The target is a site-specific integrase from Paenibacillus, possibly a single domain of it.

Target sequence: MNYIQGFEAYLRSKDRSENTVSCYIRDVLQFIAWYRGKTEYGLDKWIELDGVEYKKVLQSTNQAILTINRKIASINVFSQWMHQQGYIKEEIHIEAVRNKVVRQYRVVRSRSFCR

Starting nanobody, numbered sequentially along the chain: QVQLVESGGGLVQAGGSLRLSCAASGRLSISYNVGWFRQAQGKEREFVATINLFDGRTYYTNSVKGRFTISRDDATNTVYLQMNSLKPEDTAIYYCAAAYINIDFIGTGPSDYDYWGQGTQVTVSS

Modelled complex:
Amino acid sequence: MNYIQGFEAYLRSKDRSENTVSCYIRDVLQFIAWYRGKTEYGLDKWIELDGVEYKKVLQSTNQAILTINRKIASINVFSQWMHQQGYIKEEIHIEAVRNKVVRQYRVVRSRSFCR
Amino acid sequence: QVQLVESGGGLVQAGGSLRLSCAASGRLSISYNVGWFRQAQGKEREFVATINLFDGRTYYTNSVKGRFTISRDDATNTVYLQMNSLKPEDTAIYYCAAAYINIDFIGTGPSDYDYWGQGTQVTVSS
């Protein structure tokens, strides 16, 4: 089963730009590499606990919250697609990391798209 | 969607070197493995080397380990096969091929690759 080929085709069917597709694929490949590094199981055995664990891994890095949340969003879209295809039995949803400090009017607009 | 064009083949003396290039047009993104296969006269197409464009990992068939190096240039969307210490048995048509990355295995068969170039002849004379 080639999940990357199927997911890329899915993203292109949604009229995503080349940059957006590449960014989603990069984030998903990073997750898959981590998942394969921790277990001998295939991605069809992906469960909610794996998502929680990966979020903790991302938070342990020095990445900005916006970057972490972009990666989480990519993985959630991938999980939804895998579930829609029947590859996993339950949708996996990873909750975004909340930004606890919003002070000035100058709120930075979220870049909701992968680039 | 992906078009691959090989270059760099030619005639070389045993012990010599050649560098093959695989230039890609279209969407050769980080989602691909790019590999080299070769086909000697009267033989089936056989795997030579592959590179994972996402993480840069490489894999080689045993007969070329230590002599051949696969690499990429992200700036020019090009994959190279540096062939050193060439032997007459390396004589073949060399094909560049691309396949989507598969987390479950490294593809070493021709049927594992989706896109192919037209090939470049390498001839090693004694």

All structures and binding effects described here are predictions from assessing modelled interfaces, and none was measured.

## Round 1: I101V

The substitution I101V, in the nanobody's CDR3, came out behind the starting design in the prediction. I101 had rested against L29 on a target helix while its backbone hydrogen-bonded to the target's N2. With valine, the complex could no longer be modelled reliably. Valine can make the same backbone bond but is one carbon shorter, so the extra reach toward L29 may have helped seat the loop. The starting design remained the incumbent.

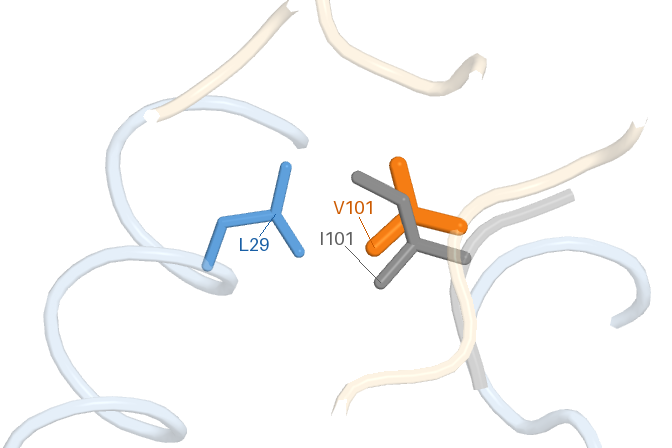
I101V beside target L29, with the old side chain in gray, the new one in orange and the target's residues in blue. Each close-up shows one of several predicted models, with close polar atoms joined by dashes; a bond that most other predictions lack is treated as absent in the text.

## Round 2: D114Q

D114Q, further along CDR3, ranked higher than the incumbent. Neither aspartate nor glutamine made lasting contact with the target, so the contacts did not explain the gain. Removing a negative charge might have altered the loop's conformation or the nanobody's overall electrostatics. Q114 was carried forward.

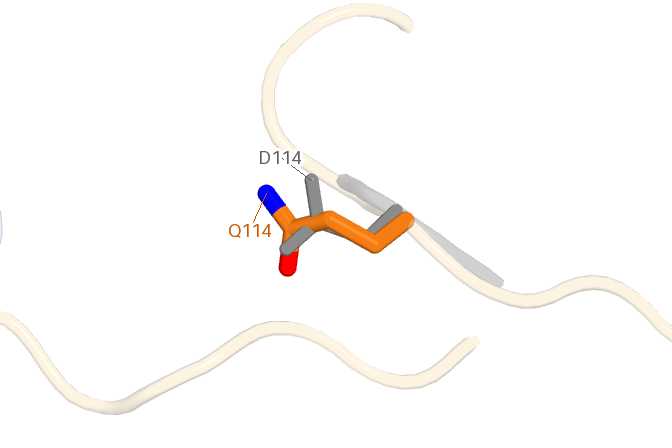
D114Q, with no target residue near enough to be drawn.

## Round 3: I30V

In CDR1, I30V made no appreciable difference to the prediction. Isoleucine had lain against the target's R26, and valine did the same. Arginine offers a stretch of hydrocarbon below its charged tip, and either branched side chain seemed able to cover it. The incumbent kept I30.

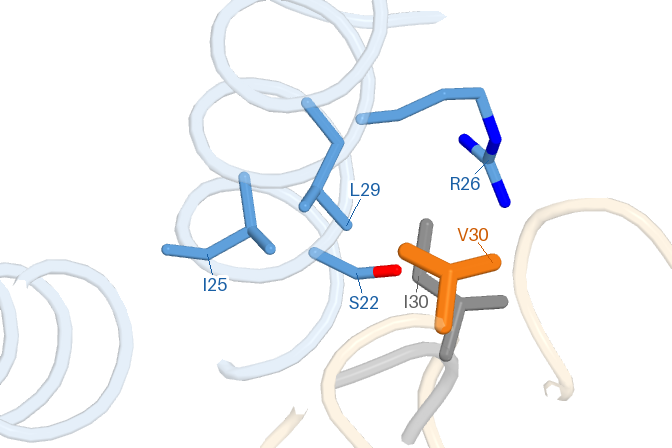
I30V with target residues S22, I25, R26 and L29.

## Round 4: I103V

With I103V in CDR3, the design outperformed the incumbent in silico. I103 had leaned on the target's I32 and R36. Valine kept I32, added Y3 and I4, and hydrogen-bonded to R36 through its own backbone. Elsewhere, the nanobody's R27 stopped resting against target E18.

The smaller side chain thus reached more of the hydrophobic surface, which suggested that it let the loop settle closer among the helical residues Y3, I4 and I32. V103 became part of the incumbent.

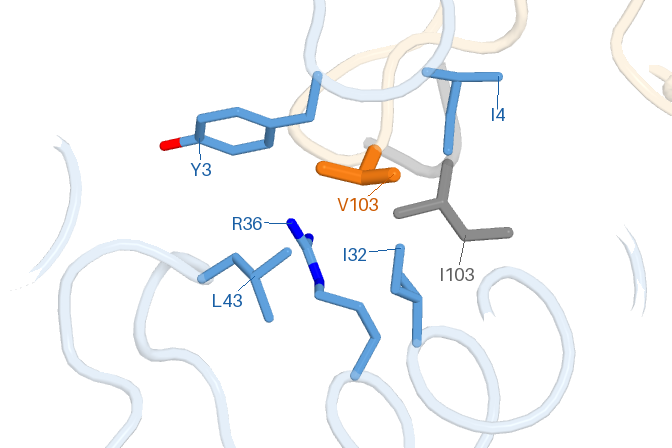
I103V among target residues Y3, I4, I32, R36 and L43.

## Round 5: R27K, F54L and N102A

Together, R27K in CDR1, F54L in CDR2 and N102A in CDR3 were predicted to be severely damaging. In the incumbent, R27 had only brushed the target's S22, and N102 had grazed M1 and N2, whereas F54 had sat firmly against L29 and Q30. The variant yielded no dependable model of the complex.

Losing the broad aromatic face of F54 was a plausible cause, since leucine covers less of a helix surface, but none of the three substitutions was tested alone. All were discarded.

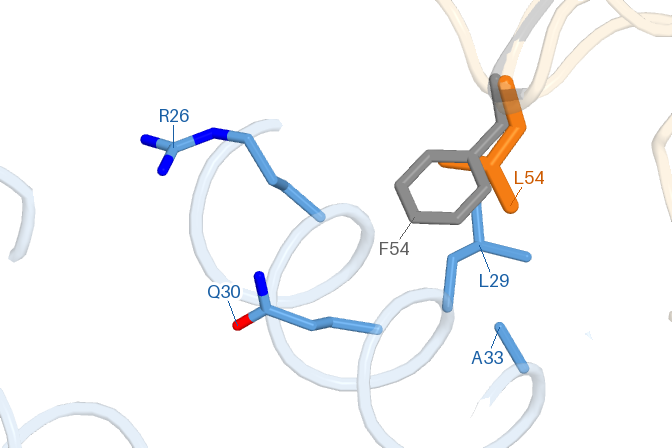
F54L, with the variant laid onto the earlier design's pose, beside target residues R26, L29, Q30 and A33.

## Round 6: S31G, R57N and D104E

The combination of S31G in CDR1, R57N in CDR2 and D104E in CDR3 ranked lower than the incumbent. Serine at 31 had been in glancing contact with the target's I4, E8 and I25, and glycine was similarly loose against I4, I25 and L29. Position 57 stayed clear of the target with either residue. At 104, glutamate preserved aspartate's salt bridge to target R36, and the nanobody's R27 regained its contact with E18.

So little was lost at the interface that the contacts gave no clear reason for the decline. The incumbent stood.

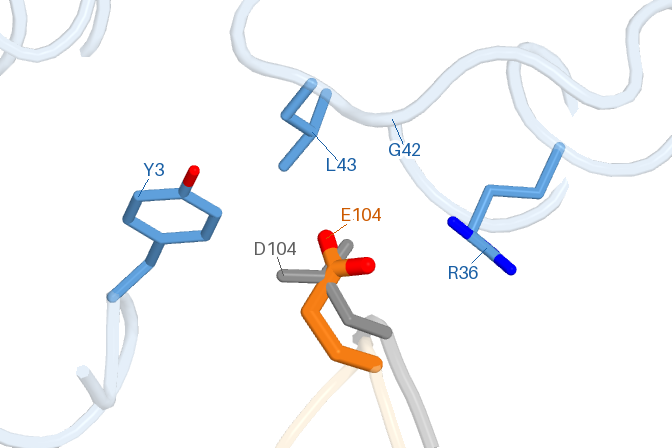
D104E with target residues Y3, R36, G42 and L43.

## Round 7: A99G

A99G, in CDR3, was expected to help. The position did not engage the target before or after, so any explanation had to be indirect. Glycine allows backbone angles that alanine disfavors, and this may have eased the placement of its neighbors Y100 and I101, which did meet the target. G99 joined the incumbent.

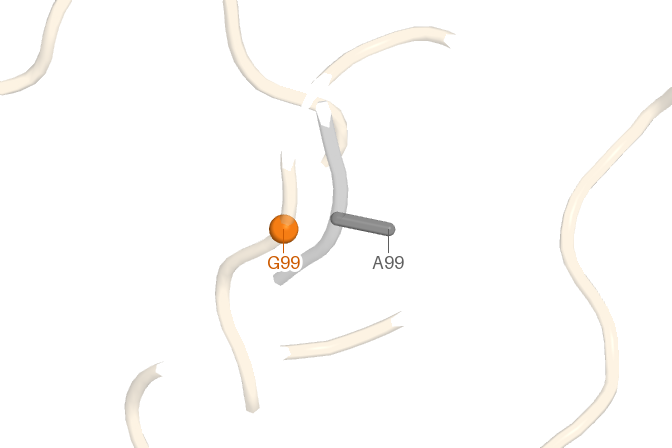
A99G, with no target residue within drawing distance.

## Round 8: Y100L

The CDR3 substitution Y100L came out far behind in the prediction. Y100 had spread across I4, Q5 and E8 on the target's first helix, hydrogen-bonding to E8 and, through its backbone, to N2. With leucine, no trustworthy binding arrangement emerged.

Leucine is hydrophobic but has neither a flat ring nor a hydroxyl, and this partly polar surface probably needed one or both. Tyrosine was retained.

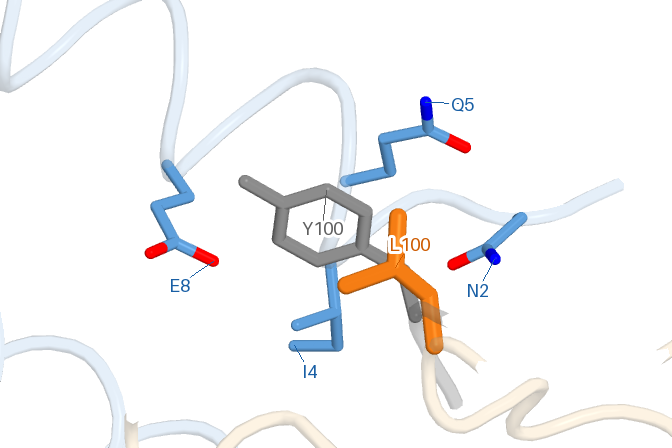
Y100L against target residues N2, I4, Q5 and E8.

## Round 9: N33V, D104E and F105R

N33V in CDR1, combined with D104E and F105R in CDR3, was predicted to be advantageous. Positions 33 and 105 had no persistent target contact in either form. In this incumbent, D104 had only skimmed the target's Y3, R36, G42 and L43. The longer glutamate lay against Y3 and hydrogen-bonded to the backbone of L43, in a loop where main-chain groups can be available to a carboxylate. Meanwhile, the nanobody's S31 gained a hydrogen bond to target E8, and Y100 lost its own.

The extra reach of E104 was an attractive explanation, but the same substitution had been part of the lower-ranked set in round 6. Its effect could not be separated from those of its companions, and all three were carried forward.

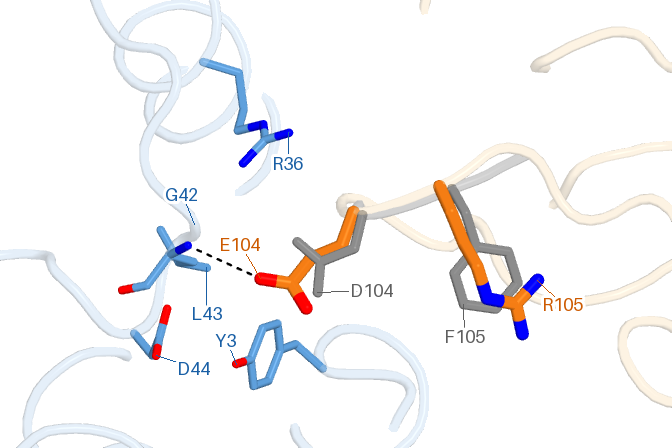
D104E and F105R with target residues Y3, R36, G42, L43 and D44.

## Round 10: I30V

Tried on the updated incumbent, I30V again ranked about level. This time the isoleucine's contact with target R26 gave way to only faint contacts between valine and S22, R26 and L29. Since the looser fit carried no evident cost, close packing here was probably a minor contribution. I30 stayed.

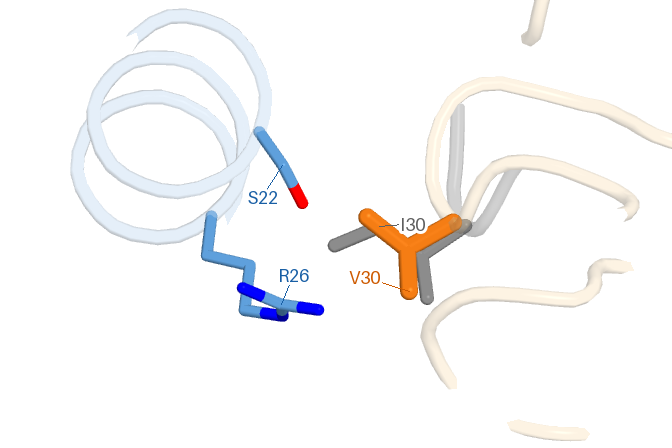
I30V beside target residues S22 and R26.

## Round 11: S31L, Y100F and N102G

A variant carrying S31L in CDR1 with Y100F and N102G in CDR3 underperformed badly in silico. Beforehand, S31 had hydrogen-bonded to target E8, Y100 had covered I4, Q5 and E8 with its backbone bonded to N2, and N102 had lightly met M1 and N2. Afterward, the nanobody could not be placed on the target with any certainty.

Leucine may have crowded position 31, phenylalanine removed a hydroxyl near E8, and glycine may have loosened CDR3. Any of these could have contributed, so the result did not establish that the tyrosine hydroxyl was essential. The incumbent was unchanged.

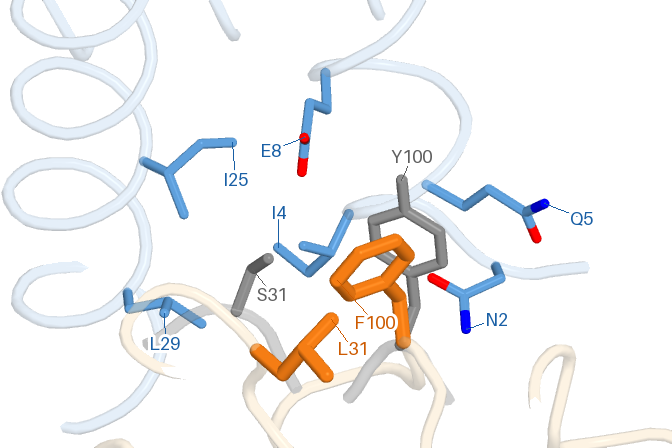
Y100F and S31L, with the variant laid onto the earlier design's pose, near target residues N2, I4, Q5, E8, I25 and L29.

## Round 12: S31G

On its own, S31G was predicted to be tolerated, ranking about even with the incumbent. The serine's hydrogen bond to target E8 disappeared, and glycine made only marginal contact with I4, I25 and L29. The nanobody's Y100 picked up a hydrogen bond to E8, which may have compensated.

The serine hydroxyl therefore appeared dispensable. This also made S31G a less likely cause of the decline in round 6, although the background differed. S31 was kept.

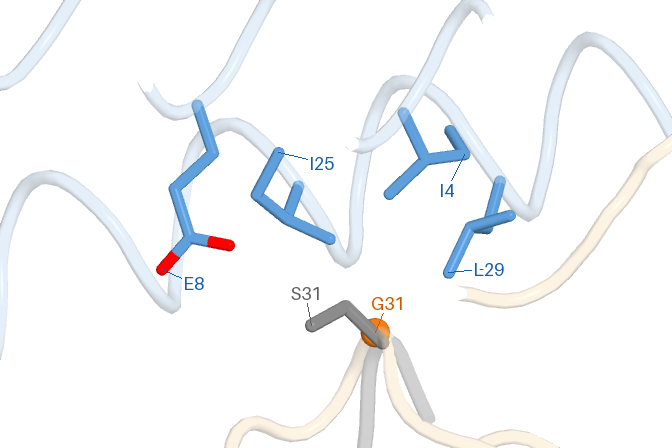
S31G with target residues I4, E8, I25 and L29.

## Round 13: N52S

The prediction was essentially unmoved by N52S in CDR2. Neither residue held a contact with the target. Elsewhere, the nanobody's Y100 gained a hydrogen bond to target E8 and lost its backbone bond to N2, an exchange that may have roughly balanced out. The substitution was not adopted.

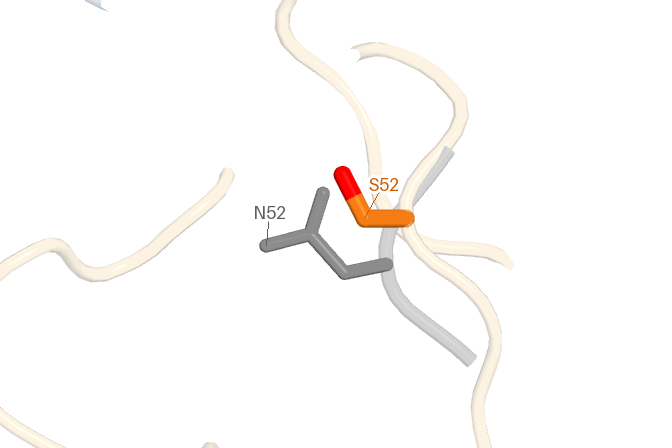
N52S, with no target residue close enough to appear.

## Round 14: S31T

S31T, in CDR1, was expected to hurt. Despite keeping a hydroxyl, threonine did not preserve serine's hydrogen bond to target E8 and instead pressed against I25. The nanobody's Y100 bonded to E8 again, but V103 lost its contact with target Y3.

Glycine had given up the same hydrogen bond without penalty, so bulk was the likelier problem. The added methyl group may have nudged the nanobody enough to disturb CDR3, a reading also compatible with the leucine variant in round 11. Serine remained in place.

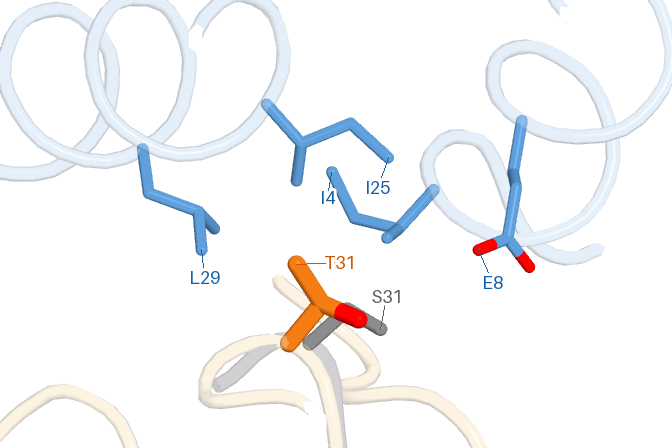
S31T among target residues I4, E8, I25 and L29.

## Round 15: V103K

With V103K in CDR3, the design ranked far lower than the incumbent. Valine had nestled among the target's Y3, I4 and I32, and the lysine variant gave no credible model of the complex. A long, charged side chain was probably a poor fit for this hydrophobic patch, particularly with the target's positive R36 nearby. Since valine had also outranked isoleucine, the site appeared to prefer something both compact and nonpolar. V103 was retained.

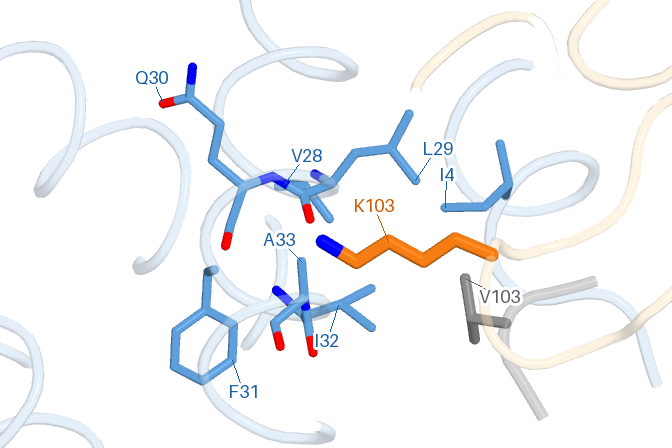
V103K, with the variant laid onto the earlier design's pose, near target residues including I4, V28, L29 and I32.

## The resulting design

The best design overall was the incumbent established in round 9, carrying N33V, A99G, I103V, D104E, F105R and D114Q. It ranked far higher than the starting nanobody, and its interface was predicted with confidence.

Its sequence: QVQLVESGGGLVQAGGSLRLSCAASGRLSISYVVGWFRQAQGKEREFVATINLFDGRTYYTNSVKGRFTISRDDATNTVYLQMNSLKPEDTAIYYCAAGYINVERIGTGPSDYQYWGQGTQVTVSS

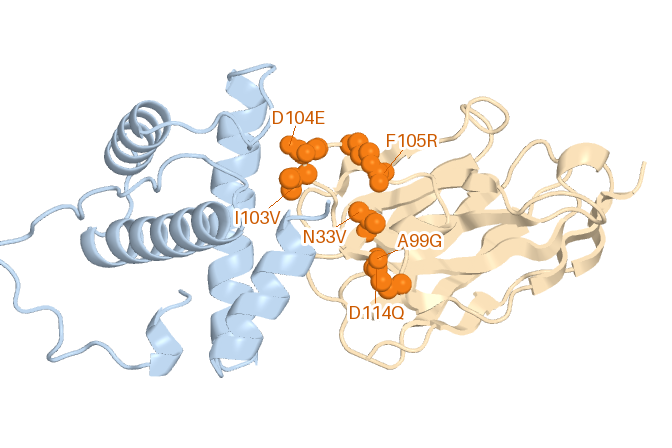
The whole final complex, with the target in pale blue, the nanobody in pale orange and the side chains that differ from the start as orange spheres.

## What the target wants from a binder

The predictions favored an interface carried mainly by CDR3, on a largely helical target surface. They favored tyrosine at 100 across the target's I4, Q5 and E8, and isoleucine at 101 reaching L29, with both backbones bonded to N2. Position 103 did best with a compact hydrophobic valine among target Y3, I4 and I32. Glutamate at 104 reached Y3 and the L43 backbone, although its benefit was never isolated from V33 and R105.

Outside CDR3, F54 covered the target's R26, L29 and Q30, and was present in every design that ranked well. Position 30, beside R26, accepted isoleucine or valine, while position 31 suited a very small residue, serine or glycine. Away from the contacts, the predictions also preferred G99 and Q114, for reasons the interface did not reveal.

They disfavored leucine at 100, shortening I101 to valine, lysine at 103 and added bulk at 31. Both variants that replaced N102 also fared very poorly, but each changed a major contact residue as well, leaving the role of N102 unresolved.